# Reading a nanobody interface, variant by variant

The target is a DUF2299 domain-containing protein: MSVMVSDSEVFNWFKELGMRVEQVKSGDLYFHFTVAPPMGGLPVSVIRPRPDSTYYIVAVLLELDQERLRNNKRLVEQIKRELLRMNVEFFFTPNDKEPKSIQVARLMFTDGLTKNEALNNVTLVKNSALLVLQLINES

The starting binder is a nanobody, numbered sequentially along its chain: QLQLVESGGGLVQAGGSLRLSCTASGSGLLMGWFRQGPGKEREFVAYIFVIGGRTYYADSVKGRFTISRDNAKNTLYLQMNSLKSEDTAVYYCAAFRMLASGPKLVWGKGTRVTVSS

Predicted structure:
Amino acid sequence: MSVMVSDSEVFNWFKELGMRVEQVKSGDLYFHFTVAPPMGGLPVSVIRPRPDSTYYIVAVLLELDQERLRNNKRLVEQIKRELLRMNVEFFFTPNDKEPKSIQVARLMFTDGLTKNEALNNVTLVKNSALLVLQLINES
Amino acid sequence: QLQLVESGGGLVQAGGSLRLSCTASGSGLLMGWFRQGPGKEREFVAYIFVIGGRTYYADSVKGRFTISRDNAKNTLYLQMNSLKSEDTAVYYCAAFRMLASGPKLVWGKGTRVTVSS
């Protein structure tokens, strides 16, 4: 019999770690909370889309500064190159030619999930999103 | 509004193969297939991350089904091999997006697959 963690256990792990954790109402999604550093900072969504999902989607949505993008035409390609190194998934909306936002995400499977693994996934997605913000600010 | 239209369902003999298509008016971070058998809840079949191409499968279909995507056509595919009677279901295409209004899971209307003995 595999050890299955509950949604409340995962939620409480981040509370025990001193993070700011907030459950969010997300329409037709089964379970959604955000995790942010205790002093404030970039919130990361942890989402279980359906009751039968065997994973969480760990994700950040960033709105992109249009003035910075206009001032550095190579910025989108730079972001893509750096994110490919981070072992995360990403998607520009509406597209990567004139993007308004970027989603950065990773799947976090529930089977055998530990507190340390959950922290590592949230940290990876957060740091990948912070890298995007850093690249934008340096341009 | 993102619209998803499935096709390719039908009647097939056990052990046979079938390929489902999902034509989309756009894309998402993650696209996939779910299915709902008679009297059962809708269940996950397969996912693909649209940009990176990384795939994930339910244990019940691993090794038999293959998810893929044609970026030029905005079309998602499910190749189903070695079909079993328990694969009989309505198959739904789905897309996950993070929107400013919040995360959202968008569904197609489904295509019926019947596997006969």

Nothing here is measured in a laboratory: all structures and all changes in binding are computed predictions.

## 1. Y56T/L99V/L105W

In the starting binder, Tyr56 rests on target Leu107 and Phe109, Leu99 grazes target Leu61, and Leu105 lies against target Arg50. What happens when the first two shrink and the third grows into tryptophan?

Prediction: The modelled interface deteriorates sharply, and the binder can no longer be placed reliably. Lost packing at position 56 or crowding at 105 could be responsible, but this variant cannot separate them. The starting design remains the running best.

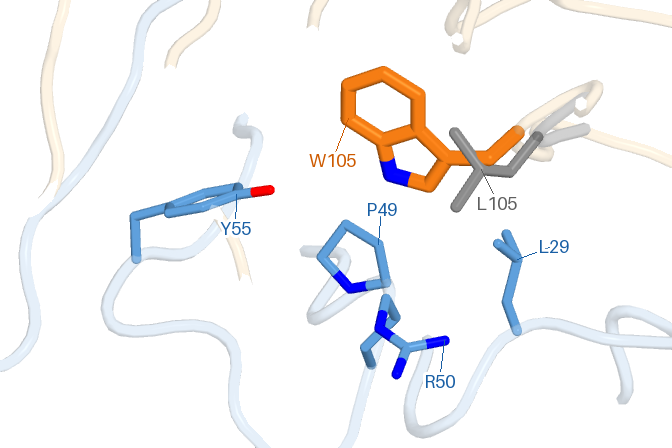
Binder mutation L105W, overlaid on the earlier design's pose, with the old side chain in gray, the new one in orange, and target Leu29, Pro49, Arg50 and Tyr55 in blue. These views use one predicted model apiece and draw its polar contacts as dashes; the text goes by what most predictions agree on, which may be fewer bonds.

## 2. L29T

Binder Leu29 nestles against the target's strands, touching Glu89, Phe90, Phe91 and Ala105. Can a smaller, more polar threonine do the same job?

Prediction: No, predicted affinity decreases greatly, and no convincing bound arrangement emerges. Threonine is probably too short, and too polar, to cover the largely nonpolar patch that leucine reaches.

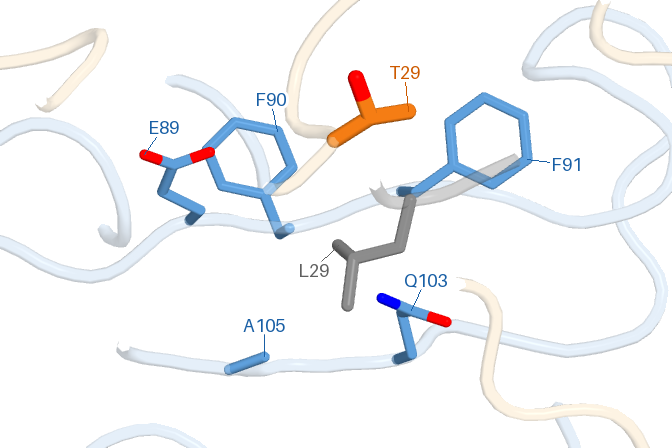
Binder mutation L29T beside target Glu89, Phe90, Phe91, Gln103 and Ala105.

## 3. Y56L

Return to binder Tyr56, whose ring lies on target Leu107 and Phe109. What follows if leucine takes its place?

Prediction: The modelled interface is about as good as before, and the mutation is not kept. Leu56 still meets target Phe109 and exchanges target Leu107 for Tyr55. This suggests that a sizeable hydrophobic side chain is enough here, even without a ring or hydroxyl.

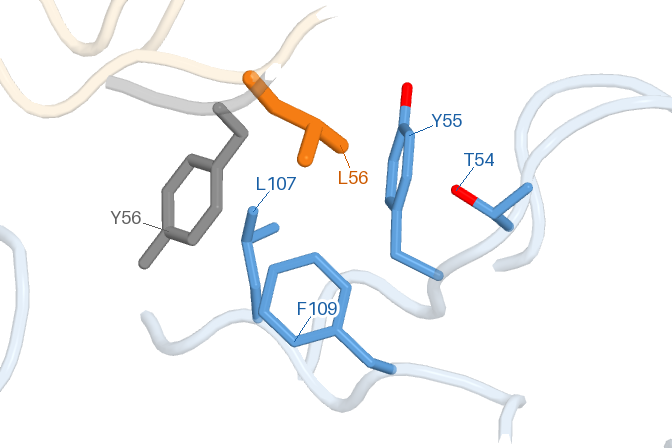
Binder mutation Y56L with target Thr54, Tyr55, Leu107 and Phe109.

## 4. Y47I/F49W/P103Y

Binder Tyr47 touches and hydrogen-bonds to target Tyr55, while binder Phe49 covers target Glu89 and Leu107. Binder Pro103 sits among target Ser26, Leu29, His32 and Ile47. How do isoleucine, tryptophan and tyrosine fare in their respective places?

Prediction: This variant is expected to be a much weaker binder. Its position on the target is too uncertain to read contacts from. Extra bulk at 49 or 103 may force the surfaces apart, though no single mutation can be blamed.

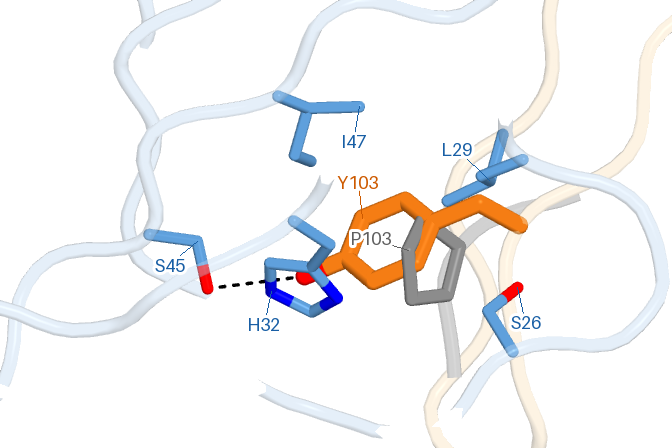
Binder mutation P103Y among target Ser26, Leu29, His32, Ser45 and Ile47.

## 5. G28P/Y47K/R54L

Binder Gly28 just brushes target Phe91, and binder Tyr47 bonds to target Tyr55. Binder Arg54 makes a hydrogen bond to target Asn87 and a salt bridge to Glu89, close to the target's positively charged Arg106. What do proline, lysine and leucine bring to these sites?

Prediction: A steep decrease in predicted affinity follows, with no dependable model of the complex. Leucine cannot make arginine's polar bonds, and proline may distort the backbone at 28, but the individual effects are unresolved.

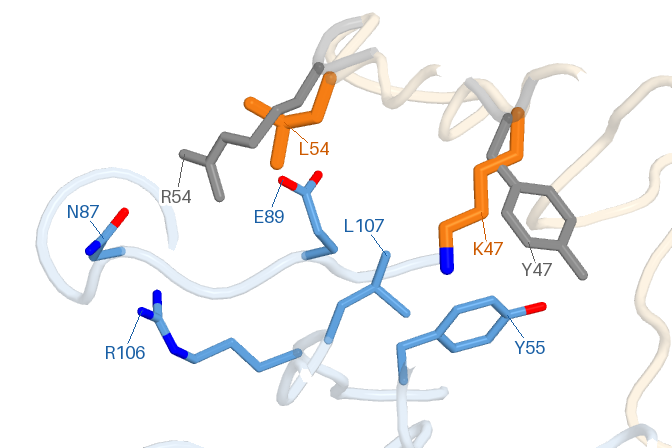
Binder mutations R54L and Y47K, overlaid on the earlier design's pose, with target Tyr55, Asn87, Glu89, Arg106 and Leu107.

## 6. G28T

Now take binder Gly28 alone, with its faint contact to target Phe91. What does giving it a threonine side chain do?

Prediction: The modelled interface deteriorates severely, leaving no well-defined binding position. So faint a contact does not explain the loss. Position 28 may need glycine's small size or backbone freedom, which would also fit the proline-containing variant.

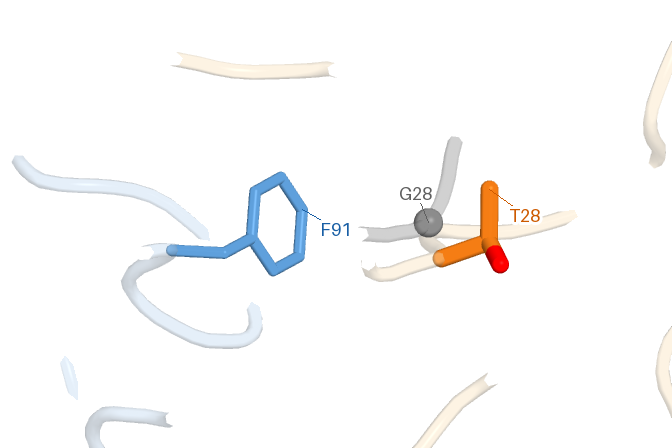
Binder mutation G28T next to target Phe91.

## 7. L29F/R54S

Binder Leu29 touches target Glu89, Phe90, Phe91 and Ala105, and binder Arg54 bonds to target Asn87 and Glu89. Suppose the leucine grows into phenylalanine while the arginine shortens to serine: which way does the design move?

Prediction: It is expected to be a far weaker binder, and its new contacts cannot be assigned. A rigid ring may fit poorly where leucine sits. That would agree with the sensitivity seen in L29T, although this pair does not isolate either mutation.

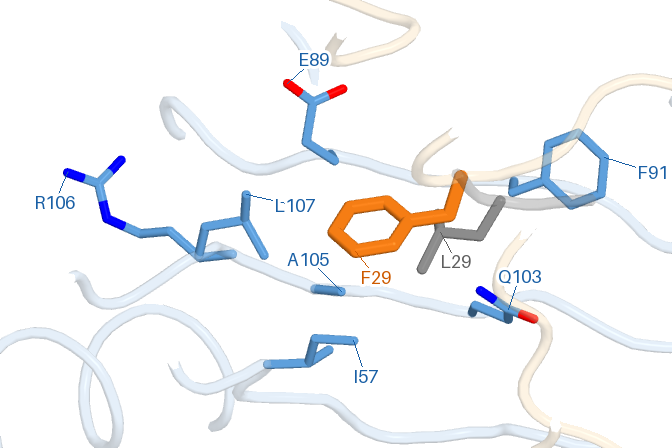
Binder mutation L29F amid target Ile57, Glu89, Phe91, Gln103, Ala105, Arg106 and Leu107.

## 8. V50Y

Binder Val50 leans on target Phe91. Would the aromatic ring of tyrosine make a good neighbor for that phenylalanine?

Prediction: Predicted affinity decreases sharply, and the model finds no trustworthy way to seat the binder. Aromatic rings need space and a suitable angle to pack together, and this position probably has room only for something compact.

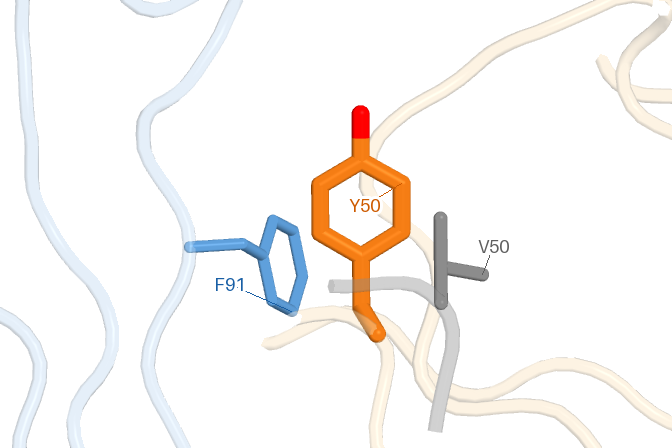
Binder mutation V50Y alongside target Phe91.

## 9. G52S/R54S

Binder Gly52 scarcely reaches target Glu89. Binder Arg54 pairs with that glutamate and bonds to target Asn87, but also lies near target Arg106. What if both binder residues become serine?

Prediction: The modelled interface improves, making this variant the running best. Both serines hydrogen-bond to target Glu89. Two short donors, along with relief from repulsion by Arg106, may outweigh the lost arginine bonds, though neither mutation is tested alone. Since R54S is tolerated here, L29F becomes the likelier cause of the loss in variant 7.

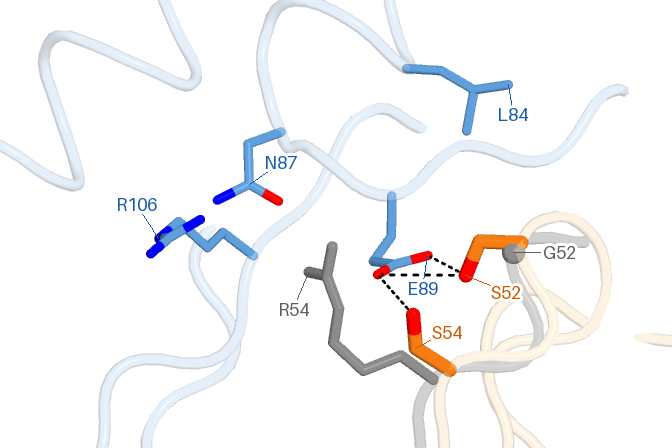
Binder mutations G52S and R54S with target Leu84, Asn87, Glu89 and Arg106.

## 10. F96W

With both serines carried forward, consider binder Phe96, which lies across target Ile47 and Ile57. Does this hydrophobic patch suit the larger ring system of tryptophan?

Prediction: A much weaker binder is expected, with no reliable docking arrangement. Both side chains are aromatic, so the likely problem is shape: tryptophan may not fit between the binder and the target's strands.

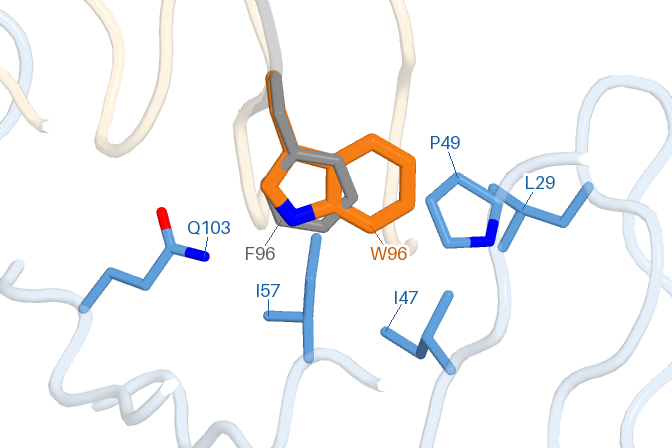
Binder mutation F96W near target Leu29, Ile47, Pro49, Ile57 and Gln103.

## 11. Y47T/S54R/Y56F

In the running best, Tyr47 touches and bonds to target Tyr55, Ser54 bonds to target Glu89, and Tyr56 covers target Leu107 and Phe109. What comes of shortening 47 to threonine, restoring arginine at 54 and removing the hydroxyl at 56?

Prediction: Predicted affinity increases, and all three mutations enter the running best. Thr47 has no consistent target contact, Arg54 regains its salt bridge to Glu89, and Phe56 keeps the tyrosine's packing partners. Having Arg54 alongside Ser52 may serve the glutamate well, but the credit cannot be divided. The bond from Tyr47 is evidently dispensable in this setting.

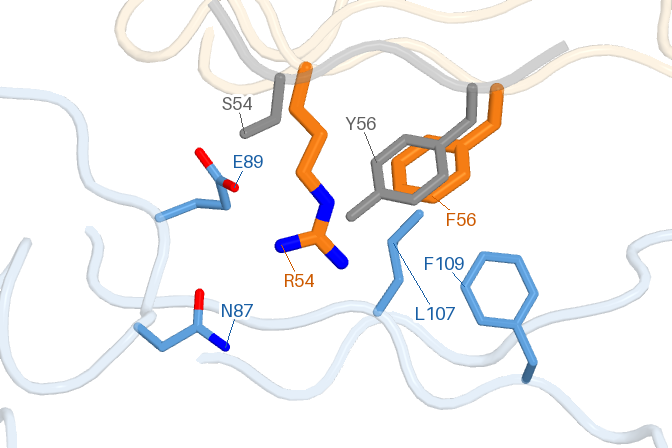
Binder mutations Y56F and S54R with target Asn87, Glu89, Leu107 and Phe109.

## 12. I51S

Binder Ile51 makes hydrophobic contact with target Phe90 and Phe91. What is the effect of putting a small, polar serine here?

Prediction: The variant is expected to be a stronger binder and becomes the running best. Ser51 still touches target Phe90, and it hydrogen-bonds to that residue's backbone and to target Glu89. Binder Ser52 adds a backbone hydrogen bond to Glu89, while binder Phe56 loses contact with target Leu107. Serine probably helps by satisfying polar groups on this strand that isoleucine's side chain cannot bond to.

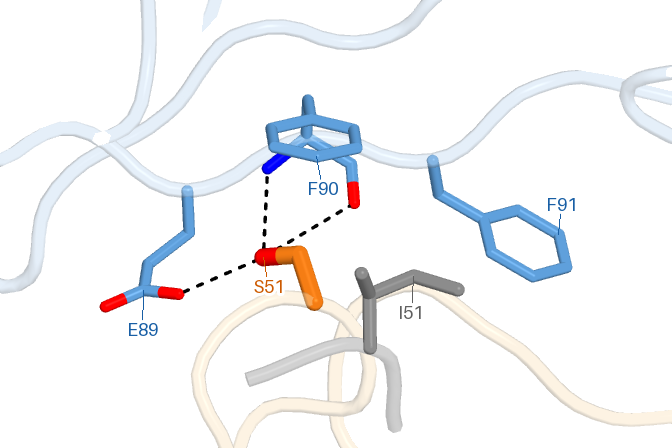
Binder mutation I51S beside target Glu89, Phe90 and Phe91.

## 13. M98L

Binder Met98 rests against target Ala59, Leu61 and Gln103, with a backbone hydrogen bond to the glutamine. Does it matter if branched leucine replaces flexible methionine?

Prediction: Predicted affinity is essentially unchanged, so methionine stays. Leu98 keeps the same partners and the backbone bond. Elsewhere, binder Leu29 reaches target Gln103, and binder Pro103 leaves target Ser26. Either hydrophobic side chain appears to fill the site adequately.

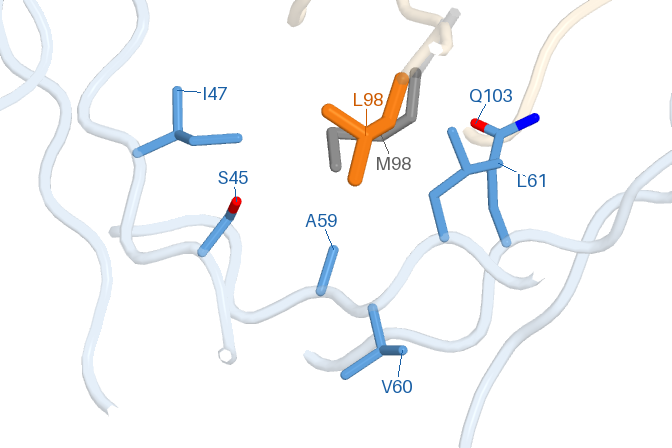
Binder mutation M98L among target Ser45, Ile47, Ala59, Val60, Leu61 and Gln103.

## 14. S52R/F96D/L105F

Binder Ser52 bonds to target Glu89 through side chain and backbone. Binder Phe96 covers target Ile47 and Ile57, and binder Leu105 meets target Arg50. How does the interface respond to arginine, aspartate and phenylalanine, in that order?

Prediction: The modelled interface deteriorates greatly. Yet Arg52 forms a salt bridge to target Glu89 and bonds to the backbone of target Leu83, Leu84, Met86 and Val88, while Phe105 still touches Arg50. Asp96 keeps only Ile57. Binder Leu30 loses target Ile57, and binder Arg42 loses its backbone bond to target Arg50, whose like charge now lies nearby. Placing aspartate against a hydrophobic patch is a plausible main cost, though it is not isolated. New hydrogen bonds do not guarantee a better design.

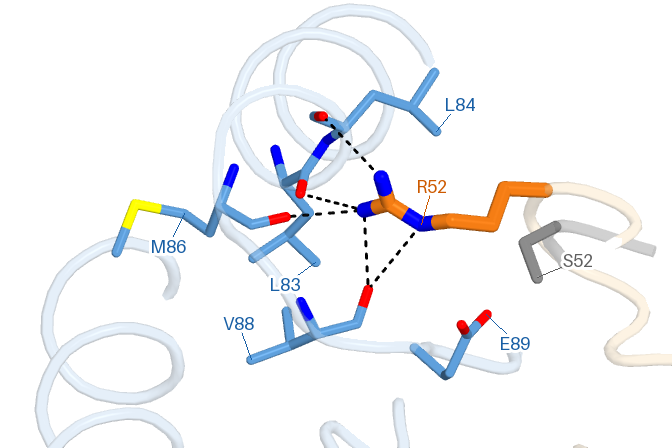
Binder mutation S52R with target Leu83, Leu84, Met86, Val88 and Glu89.

## 15. S51H

Binder Ser51 bonds to target Glu89 and the backbone of Phe90. Histidine can also form hydrogen bonds, so can it stand in?

Prediction: Predicted affinity decreases, and serine is retained. His51 touches Phe90 but makes neither bond. Binder Ser52 loses its backbone bond to Glu89, and binder Leu29 trades target Glu89 for Gln103. Together with isoleucine, this suggests that position 51 favors a side chain that is both small and polar.

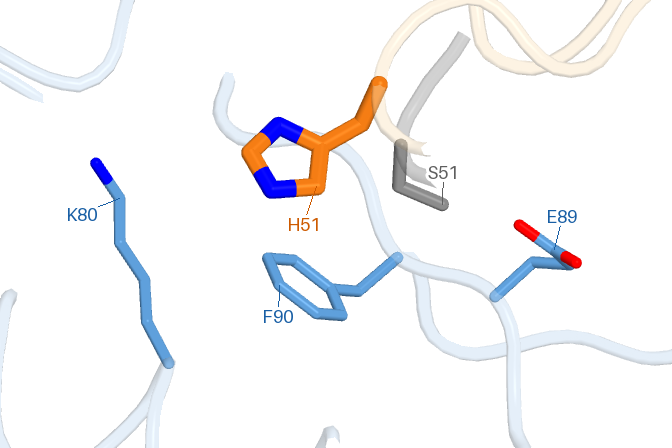
Binder mutation S51H near target Lys80, Glu89 and Phe90.

## 16. L99K

Binder Leu99 makes only glancing contact with target Leu61. What happens when it becomes a positively charged lysine?

Prediction: The modelled interface holds roughly steady, and the running best is unchanged. Lys99 likewise just skims Leu61, while binder Met98 picks up target Ile47. Position 99 is probably exposed enough for the charge to remain in water.

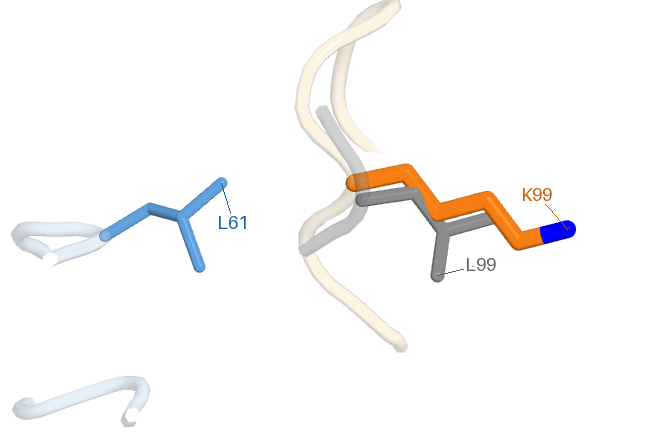
Binder mutation L99K next to target Leu61.

## 17. F49N/F96I

Binder Phe49 lies over target Glu89 and Leu107, and binder Phe96 over target Ile47 and Ile57. Can asparagine at 49 and isoleucine at 96 replace these rings?

Prediction: The result is expected to be a far weaker binder, with no credible placement on the target. Both mutations remove broad nonpolar surfaces, so lost packing is a reasonable explanation, but either or both could be responsible.

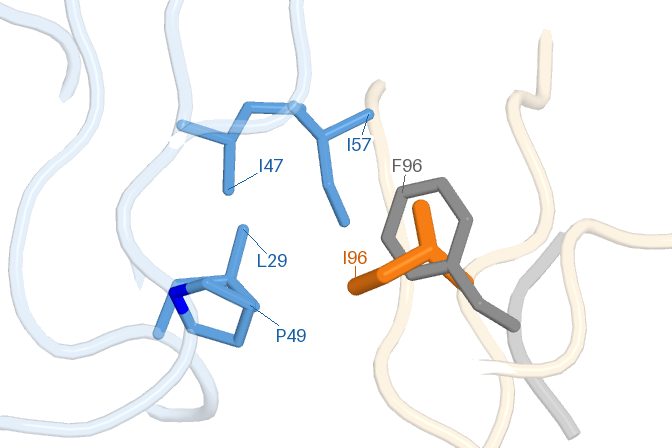
Binder mutation F96I with target Leu29, Ile47, Pro49 and Ile57.

## What this target wants from a binder

The best design overall is variant 12, which differs from the start by Y47T/I51S/G52S/Y56F. It is expected to be a much stronger binder than the starting design, and its interface is modelled with confidence.

Its sequence is: QLQLVESGGGLVQAGGSLRLSCTASGSGLLMGWFRQGPGKEREFVATIFVSSGRTFYADSVKGRFTISRDNAKNTLYLQMNSLKSEDTAVYYCAAFRMLASGPKLVWGKGTRVTVSS

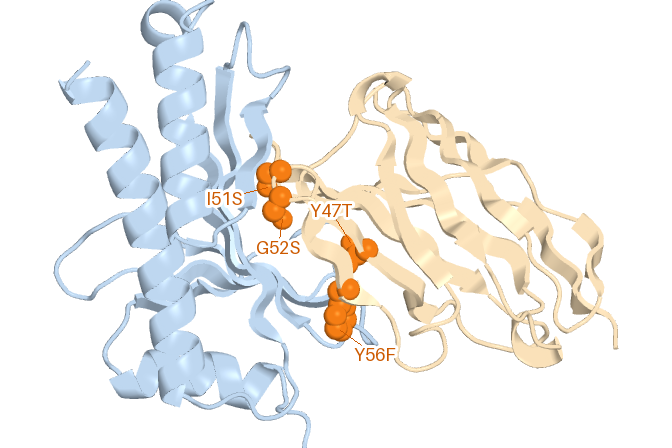
The whole final complex, with the target in pale blue, the binder in pale orange and the side chains that differ from the start as orange spheres.

The predictions favor a polar cluster around target Glu89. Small hydrogen-bond donors suit binder positions 51 and 52, with Ser51 also reaching the backbone of target Phe90. Binder Arg54 adds a salt bridge to Glu89 and a bond to target Asn87, although serine also appears at 54 in an improved variant.

Around that cluster, they favor closely fitted hydrophobic side chains: binder Leu29 against target Phe90, Phe91 and Ala105, and binder Phe96 against target Ile47 and Ile57. Binder Phe49 and Pro103 also contribute packing and seem worth keeping, though they are changed only in combinations. There is more freedom at binder positions 56 and 98, where leucine is tolerated, and at 99, which accepts lysine. Position 47 need not contact the target.

The predictions argue against replacing binder Gly28, shortening Leu29 to threonine, or adding bulk at 50, 51 or 96. Less directly, they warn against a ring at 29 or a charge at 96. They favor adding hydrogen bonds to the target's Glu89 strand while preserving the central hydrophobic packing.